An arginine on one of the target's helices lay in the middle of the site, where loops from both chains of an antibody Fv met. The target was a bacterial helix-turn-helix transcriptional regulator, possibly a single domain of it. Every structure and binding outcome described here was predicted by computation, and none was measured.

Target sequence: MDKLRIVNDIRTLRFLSGEMTQTQLGHRVGLTRQTIAAIESGKYSPSLEAAFRIAEVFGKRIDEVFRHESPDVKPDVKPDTKRDDSGRHAPAASTRA

Starting Fv: VH: QVQLVQSGAEVKKPGSSVKVSCKASGGSSDDFLISWVRQAPGQGLEYLGEVDPDDGETNYNKKFKGRVTITADKSTSTAYMELSSLRSEDTAVYYCARGGYDSGDEPTPFEYWGQGTMVTVSS VL: DVVMTQSPLSLPVTLGQPASISCRSSQSLTGYYLSGVLNWFQQRPGQSPRRLIYKISNRDSGVPDRFSGSGSGTDFTLKISRVEAEDVGVYYCMQDYHYQPTFGQGTKLEIK

Modelled complex:
Amino acid sequence: MDKLRIVNDIRTLRFLSGEMTQTQLGHRVGLTRQTIAAIESGKYSPSLEAAFRIAEVFGKRIDEVFRHESPDVKPDVKPDTKRDDSGRHAPAASTRA
Amino acid sequence: QVQLVQSGAEVKKPGSSVKVSCKASGGSSDDFLISWVRQAPGQGLEYLGEVDPDDGETNYNKKFKGRVTITADKSTSTAYMELSSLRSEDTAVYYCARGGYDSGDEPTPFEYWGQGTMVTVSS
Amino acid sequence: DVVMTQSPLSLPVTLGQPASISCRSSQSLTGYYLSGVLNWFQQRPGQSPRRLIYKISNRDSGVPDRFSGSGSGTDFTLKISRVEAEDVGVYYCMQDYHYQPTFGQGTKLEIK
């Protein structure tokens, strides 16, 4: 089943935190190193609780560790978006380089 | 239907090195951790280490740190274990093993095993 | 490192009778956020190890339901409700959570 494209900075944050291993991070959050590896690569989505616990290890908010990767979209006419400020239609976009 | 096929048996002299390969085939994802386990004749199972093929990160049994090197070539779905400075005590069958997923898509360890590679160290 | 201690190391069993193998870890393998990381493997004579049970009690596909796993904390058990001839081999417990994976010493199951 397709899921949102969620990316994360866990590998970088582990390195900056004294070169913490996947095993060490897993031990602190109650997950195996195999699960941590799968989360880092995007093959497995952690539970919300696990995501918060991972972020707490690094002293970060969840959105500073995990984020939705925005899809590329064609530029579109910017309709009046103030009708609904939550998830109403495709946003304006530009082609990324 | 994942299969792990290892390279053939080796006879080595003390002080030399051996490199055993493990080629994975079958299955929809080849990015699991690849682990190496050995078994001396009549003995139990002993973990050597593992590699994450996605980024090359390794974990080694500290008993073998400095003598074991584990690598992966993602383009060929092949992992390698090299053990240096061989001793007669390194005579063993060397296995590769790979994880899988449970019904909730959470990784599980050591689901698939290679056929084993006998390494004999003798003068 | 986590030490995994199996008992008994040798287990002669009469065909059709139950068998029970104990595995004790030097550190807890279960907890509030920890989904059990205790696994059981079978190695028949001349074969590679085969995983029987993962996460304490989940049988792998193709493993007969006469095999069951249980336990928590530091104490775990593999049971075979009725031993059959093909069950001959060595059984290993393994933890894959603390630091590096570690195996028990193995329990050799034999038909007496």

Residues are numbered sequentially along each chain, not by an antibody scheme, and those marked heavy or light belong to the binder. In the starting model, the central arginine, target Arg33, formed a salt bridge with heavy Glu50 and lay against heavy Leu33 and light Pro101. The heavy chain also reached target Arg11, Arg14, Gln34, Lys43 and Tyr44, while the light chain covered the stretch from target His27 to Thr32.

Step 1 combined heavy D55Y, light Y97L and light P101A, and predicted affinity was essentially unchanged. Heavy Tyr55 still rested on target Arg11, giving up the aspartate's salt bridge but also removing a negative charge near target Glu40. Light Leu97 kept only the contact with target Leu31, and light Ala101 scarcely reached target Arg33. Gains and losses may have cancelled. The starting design remained the running best.

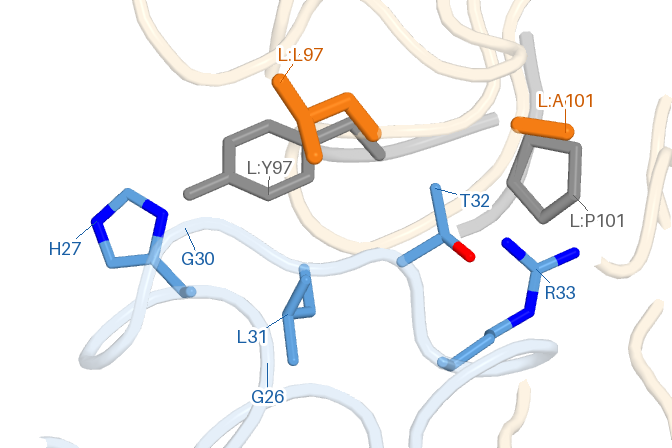
Light Y97L and P101A beside target His27, Leu31 and Arg33, with old side chains in gray, new ones in orange and target residues in blue. The close-ups each come from a single predicted structure, whose polar contacts are dashed; the text counts only contacts that most of the models share.

In step 2, heavy D30R, heavy E50D and light S35E together increased predicted affinity. In CDR-H1, heavy Asp30 had made no lasting contact, whereas the arginine lay along target Lys43 and hydrogen-bonded to its backbone, although heavy Asp31 lost its salt bridge to that lysine. The shorter heavy Asp50 preserved the salt bridge to target Arg33, against which heavy Asn59 now settled. Light Glu35, like the serine before it, had no steady partner. The contacts pointed toward the heavy chain, but no substitution could be credited alone. All three were carried forward.

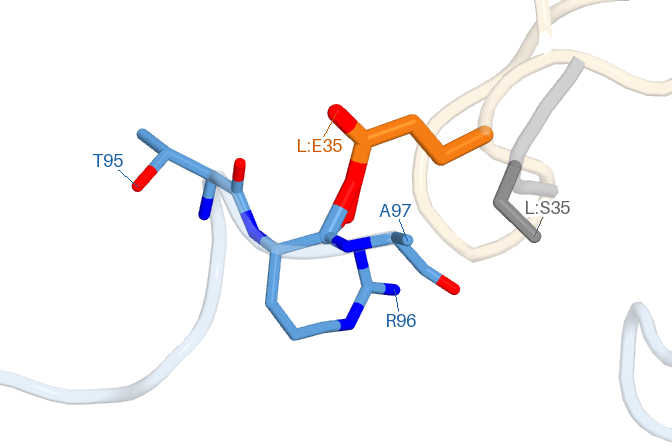
Light S35E, shown with target Thr95, Arg96 and Ala97.

Step 3 introduced heavy E57R, heavy N59Q and light E35M, giving a far poorer predicted binder. The variant could not be placed reliably on the target, so its contacts were unknown. In the running best, heavy Glu57 of CDR-H2 paired with target Arg14, and heavy Asn59 touched target Arg33. Reversing a charge so near two arginines plausibly caused repulsion, though the other substitutions may have contributed. None was kept.

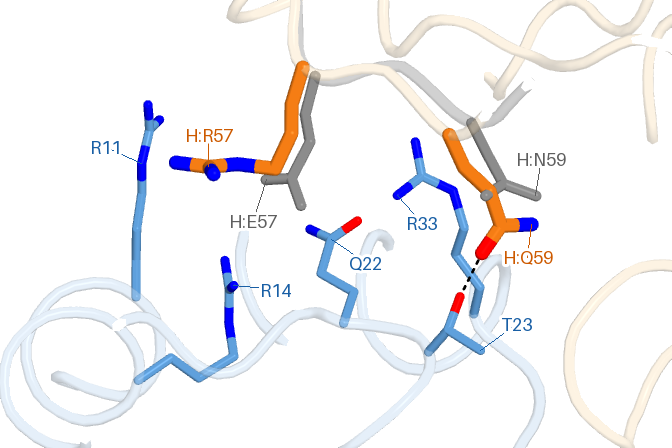
Heavy E57R and N59Q, shown with target Arg11, Arg14, Gln22, Thr23 and Arg33.

With heavy S29Y, heavy R30W and light V37H in step 4, the modelled interface deteriorated. Heavy Trp30 made a main-chain hydrogen bond to target Lys43 but did not lie against it as the arginine had. Heavy Tyr29 found no steady partner, and light His37 only grazed target Gly30 and Thr32. Elsewhere, packing against target Gly30, Leu31 and Thr35 was lost, suggesting that the added rings had shifted the fit without supplying much contact of their own. The set was discarded.

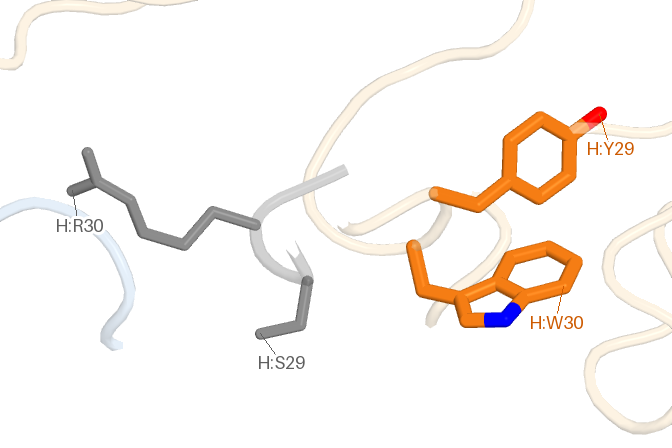
Heavy R30W and S29Y, with the old binder laid onto the new pose and no target residue near enough to be drawn.

The variant of step 5, carrying heavy T58G, light E35Y and light Y99F, was inferior by the score and was also set aside. Light Phe99 sat more closely on target Thr23 than the tyrosine had, heavy position 58 stayed at the fringe of target Arg33, and light Tyr35 made no consistent contact. These contacts did not explain the decline. Greater flexibility in CDR-H2 from the glycine was one possibility.

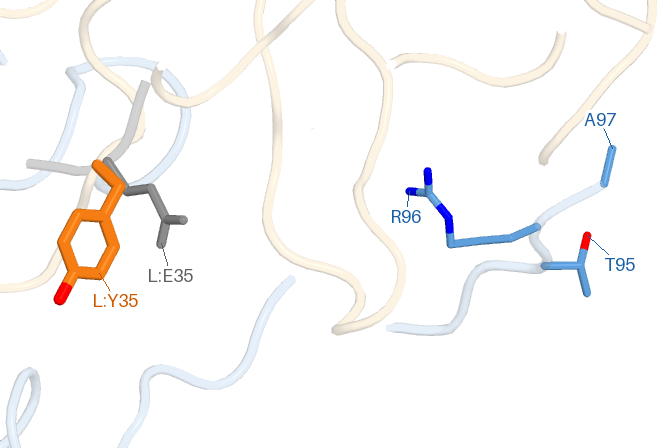
Light E35Y, shown with target Thr95, Arg96 and Ala97.

Step 6 made light Y97L alone, and this substitution was predicted to stabilize the complex. The CDR-L3 tyrosine had hydrogen-bonded to the backbone of target His27 and touched His27, Gly30 and Leu31, whereas leucine retained only Leu31. Around it, however, light Tyr99 came to rest on target Thr23 and His27, and light Glu35 gained a hydrogen bond to the backbone of target Thr32, while light Leu34 left target Gly30. The smaller hydrophobic side chain probably let its neighbours approach the target. In step 1, the accompanying substitutions or the absence of light Glu35 may have hidden this benefit. Y97L joined the running best.

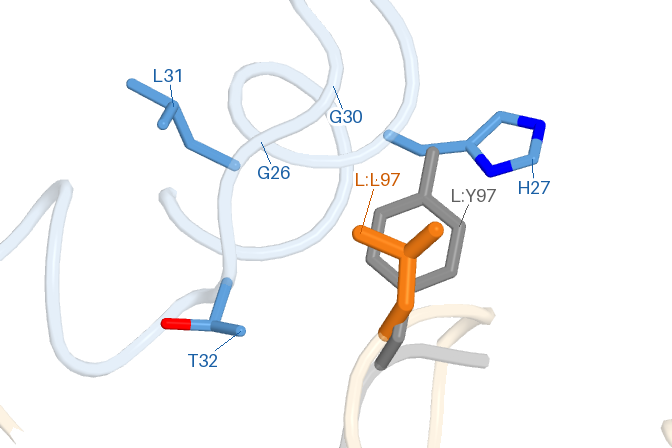
Light Y97L beside target His27, Gly30, Leu31 and Thr32.

Heavy F32L followed in step 7, and the modelled interface improved. Both side chains lay against target Gln34, so the visible differences arose elsewhere. Heavy Asp50 added close packing to its salt bridge with target Arg33, and heavy Asn59 formed a hydrogen bond to target Thr23. In exchange, heavy Asp52 lost a hydrogen bond to target Gln22, and heavy Glu57 came near the like-charged target Glu40. Less bulk in CDR-H1 may have allowed the heavy chain to seat more favorably. The substitution was retained.

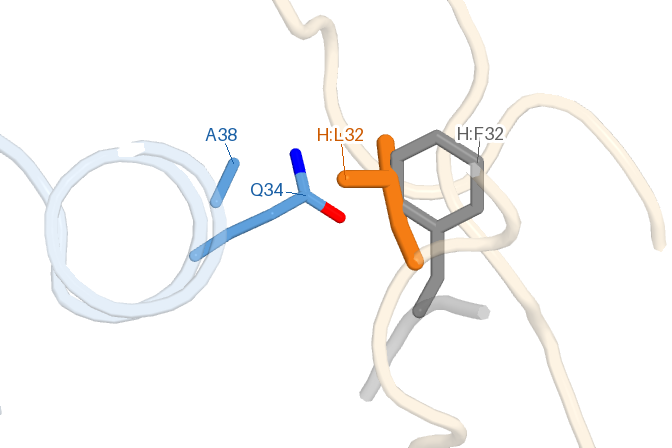
Heavy F32L beside target Gln34 and Ala38.

Predicted affinity decreased with light E35P in step 8. By this stage the CDR-L1 glutamate was well engaged, lying against target Leu31, Thr32 and Thr35 and hydrogen-bonding to both threonines. Proline held none of these contacts, and nearby light Tyr32 lost its interactions with target Arg28, Val29 and Gly30. A carboxylate can accept hydrogen bonds from threonine hydroxyls and backbone amides. The proline ring cannot, and it may also have reshaped the loop. The glutamate stayed.

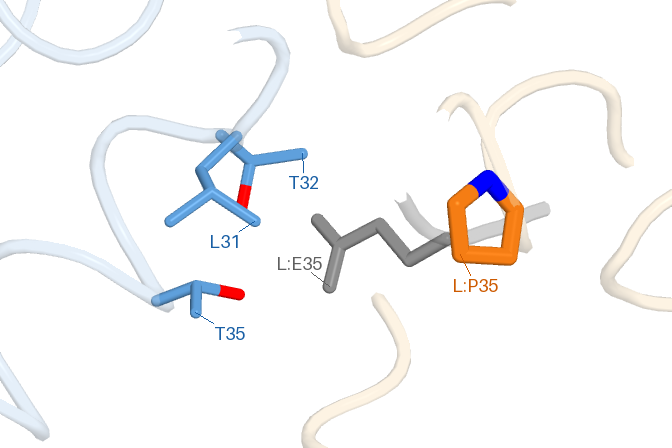
Light E35P beside target Leu31, Thr32 and Thr35.

Step 9, heavy D50G, was predicted to destabilize the complex. The aspartate had both touched target Arg33 and paired with its charge, whereas glycine left only a marginal contact. No other contact changed, so this was fairly direct evidence that the central arginine favored an acidic partner here. The running best kept its aspartate.

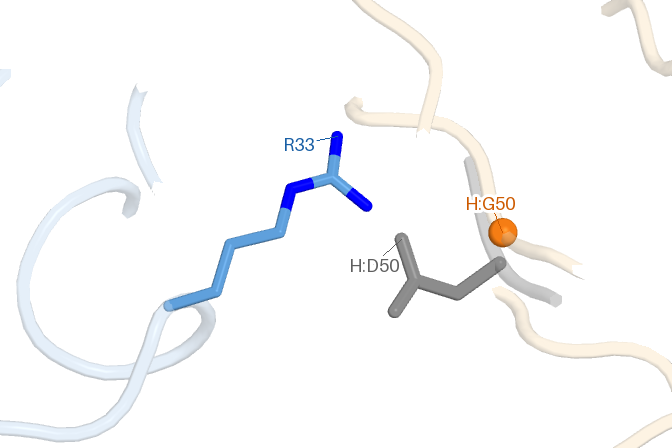
Heavy D50G beside target Arg33.

In step 10, heavy P107R sharply decreased predicted affinity and was rejected. The CDR-H3 proline had rested against target Tyr44, and its replacement yielded no trustworthy arrangement of the complex. Proline offers a compact, nonpolar face to an aromatic ring and also restrains its loop. A long, flexible cation probably sacrificed both properties, on a surface already rich in basic residues.

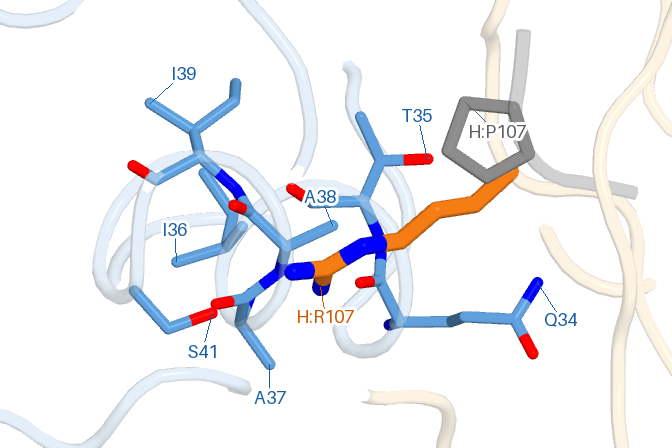
Heavy P107R, with the variant laid onto the earlier design's pose near target Gln34, Thr35, Ala37 and Ala38.

Heavy E57T, in step 11, was neither superior nor inferior by the score. Threonine kept the main-chain hydrogen bond to target Arg33 but lost the salt bridge to target Arg14 and the contact with target Gln22. It also removed a negative charge near target Glu40, which may have offset those losses. The salt bridge thus appeared dispensable, implying that step 3 had suffered from the incoming arginine or the companion substitutions more than from the missing glutamate. The running best was unchanged.

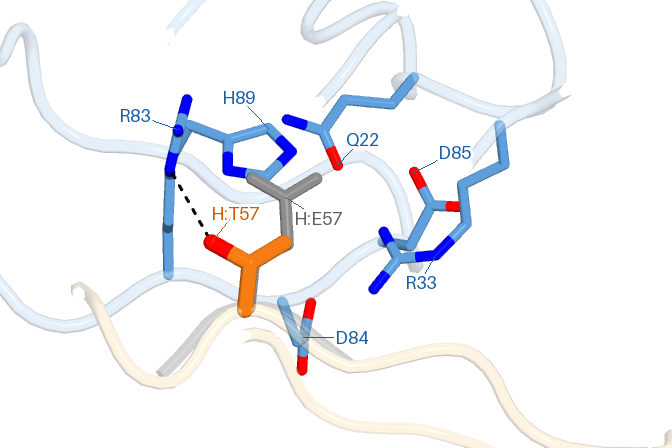
Heavy E57T, with the old binder laid onto the new pose and target Gln22 and Arg33 among the residues drawn.

Step 12 made heavy D105F and produced a poorer predicted binder. Like the aspartate, the phenylalanine only brushed target Tyr44, so no substantial aromatic contact formed. Light Tyr33 gained contact with target Arg53, but heavy Asp50 no longer pressed against target Arg33, and hydrogen bonds from heavy Asn59 to target Thr23 and from light Tyr32 to the target Arg28 backbone disappeared. The change in CDR-H3 seemed to disturb the seating of both chains, and it was not adopted.

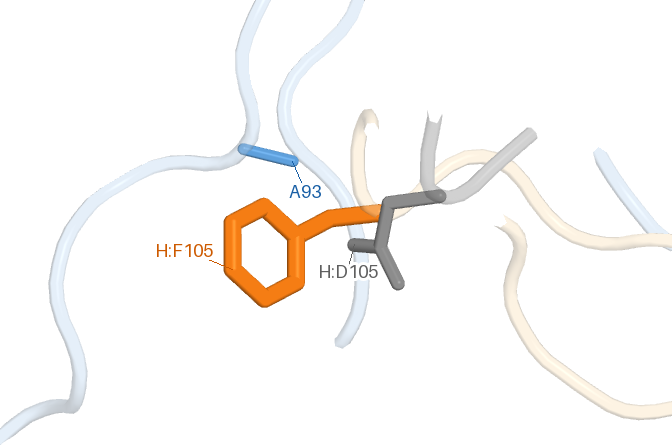
Heavy D105F, shown with target Ala93.

After light H98T in step 13, predicted affinity stayed about level. The histidine had hydrogen-bonded to target His27, whereas the shorter threonine only skimmed that residue and target Thr23. Heavy Glu57 also ceased to sit close to target Glu40. Either the hydrogen bond was worth little or reduced repulsion made up for it. The histidine remained in the running best.

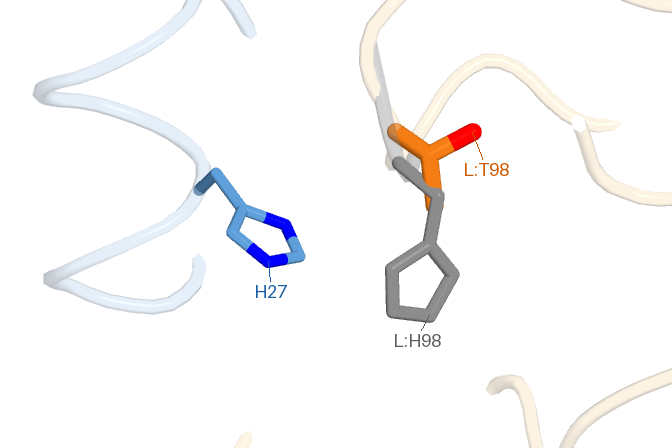
Light H98T beside target His27.

Step 14, light Y32H, gave a comparable predicted binder and was not carried forward. Histidine preserved the main-chain hydrogen bond to target Arg53 but lost the tyrosine's bond to the target Arg28 backbone and its contacts with target Val29 and Gly30. Those side-chain interactions apparently added little on balance, which suggested that the decline in step 8 owed more to the change at light position 35 itself.

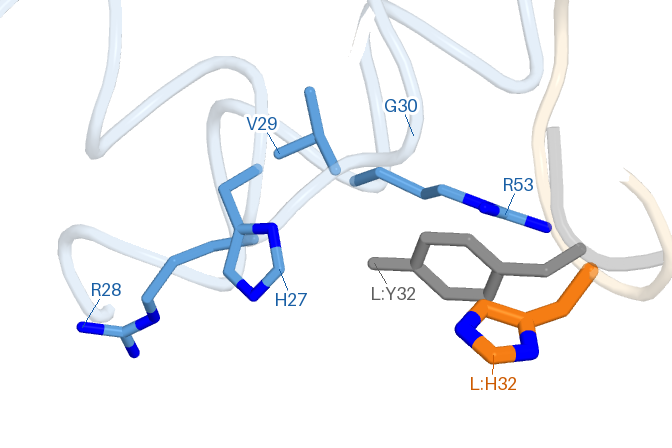
Light Y32H beside target Arg28, Val29, Gly30 and Arg53.

Light D96E in step 15 had no clear effect on the predicted stability of the complex. The extra methylene turned a glancing approach to target Thr32 into a packing contact while preserving the charge. Any benefit may have been too small to outweigh the cost of ordering a longer side chain. The aspartate was kept.

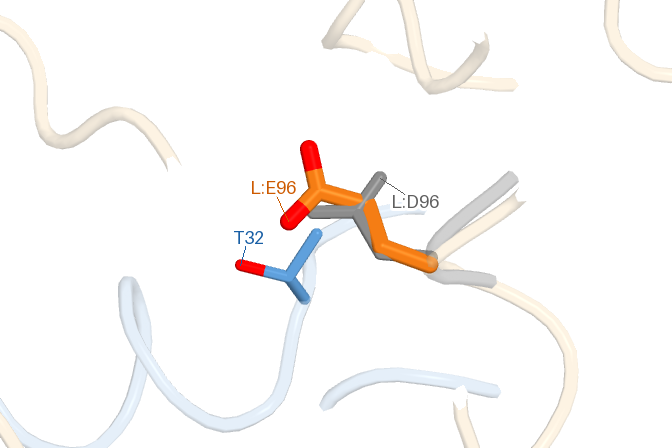
Light D96E beside target Thr32.

The modelled interface was likewise no better or worse for heavy D52Q in step 16. The aspartate had been only loosely associated with target Arg33, Ala37 and Lys43, and glutamine added an equally faint contact with target Ser41. Despite the basic residues nearby, this position did not appear to need a negative charge. The running best stood.

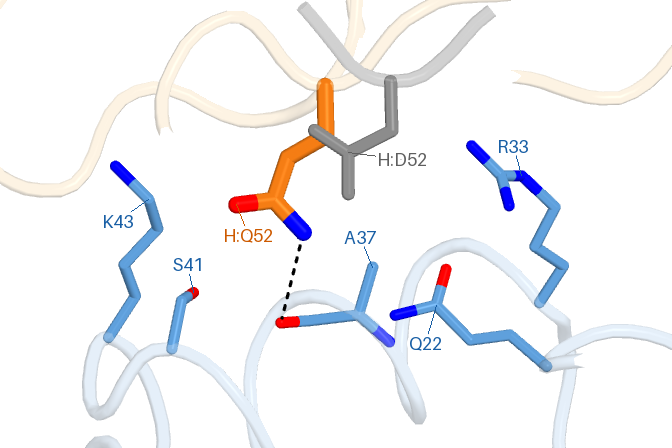
Heavy D52Q among target Gln22, Arg33, Ala37, Ser41 and Lys43.

In step 17, heavy G99A proved inferior by the score. The new methyl group lay against target Gln34, which glycine had hardly reached, and heavy Glu106 gained a hydrogen bond to target Tyr44. However, the backbone of heavy Thr108 lost its hydrogen bond to target Gln34. Even this small addition may have crowded the glutamine or altered the shape of CDR-H3, and the glycine was retained.

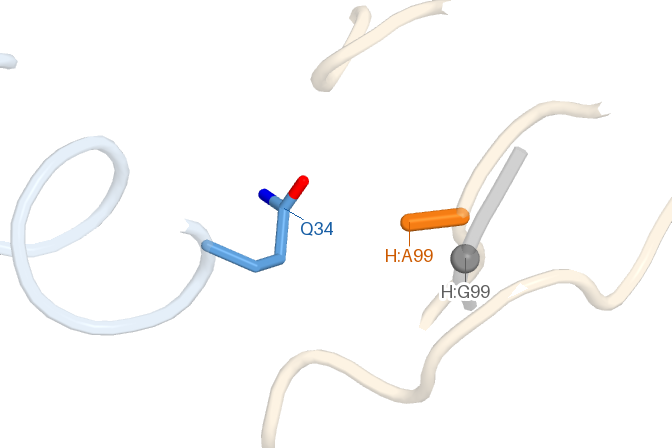
Heavy G99A beside target Gln34.

The best design overall was the variant from step 7, which carried heavy D30R, F32L and E50D together with light S35E and Y97L. It was a far better predicted binder than the start, and its interface was modelled with moderate confidence.

Final Fv: VH: QVQLVQSGAEVKKPGSSVKVSCKASGGSSRDLLISWVRQAPGQGLEYLGDVDPDDGETNYNKKFKGRVTITADKSTSTAYMELSSLRSEDTAVYYCARGGYDSGDEPTPFEYWGQGTMVTVSS VL: DVVMTQSPLSLPVTLGQPASISCRSSQSLTGYYLEGVLNWFQQRPGQSPRRLIYKISNRDSGVPDRFSGSGSGTDFTLKISRVEAEDVGVYYCMQDLHYQPTFGQGTKLEIK

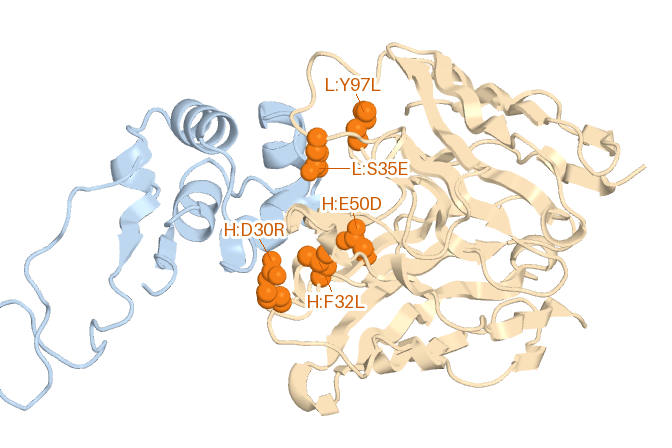
The whole final complex, with the target in pale blue, the binder in pale orange and the side chains that differ from the start as orange spheres.

For this target, the predictions favored an acidic side chain at heavy position 50 to meet target Arg33, a glutamate at light position 35 to hydrogen-bond with target Thr32 and Thr35, and a compact proline at heavy position 107 against target Tyr44. Leucine was preferred to the aromatic residues at heavy position 32, on target Gln34, and light position 97, on target Leu31, apparently because surrounding residues then fitted better. Arginine at heavy position 30, beside the backbone of target Lys43, belonged to a favorable combination, although its own share was never isolated. Heavy positions 52 and 57 and light positions 32, 96 and 98 each tolerated a polar replacement, sometimes at the expense of a hydrogen bond or salt bridge.

The predictions disfavored removing the acid from heavy position 50, placing proline at light position 35, and adding bulk at heavy Gly99 or Asp105. The largest predicted losses came with arginine at heavy position 107 and with the combination that put arginine at heavy position 57. Overall, the models favored acidic and hydrogen-bonding partners for target Arg33 and the nearby threonines, surrounded by side chains small enough to let both chains sit close.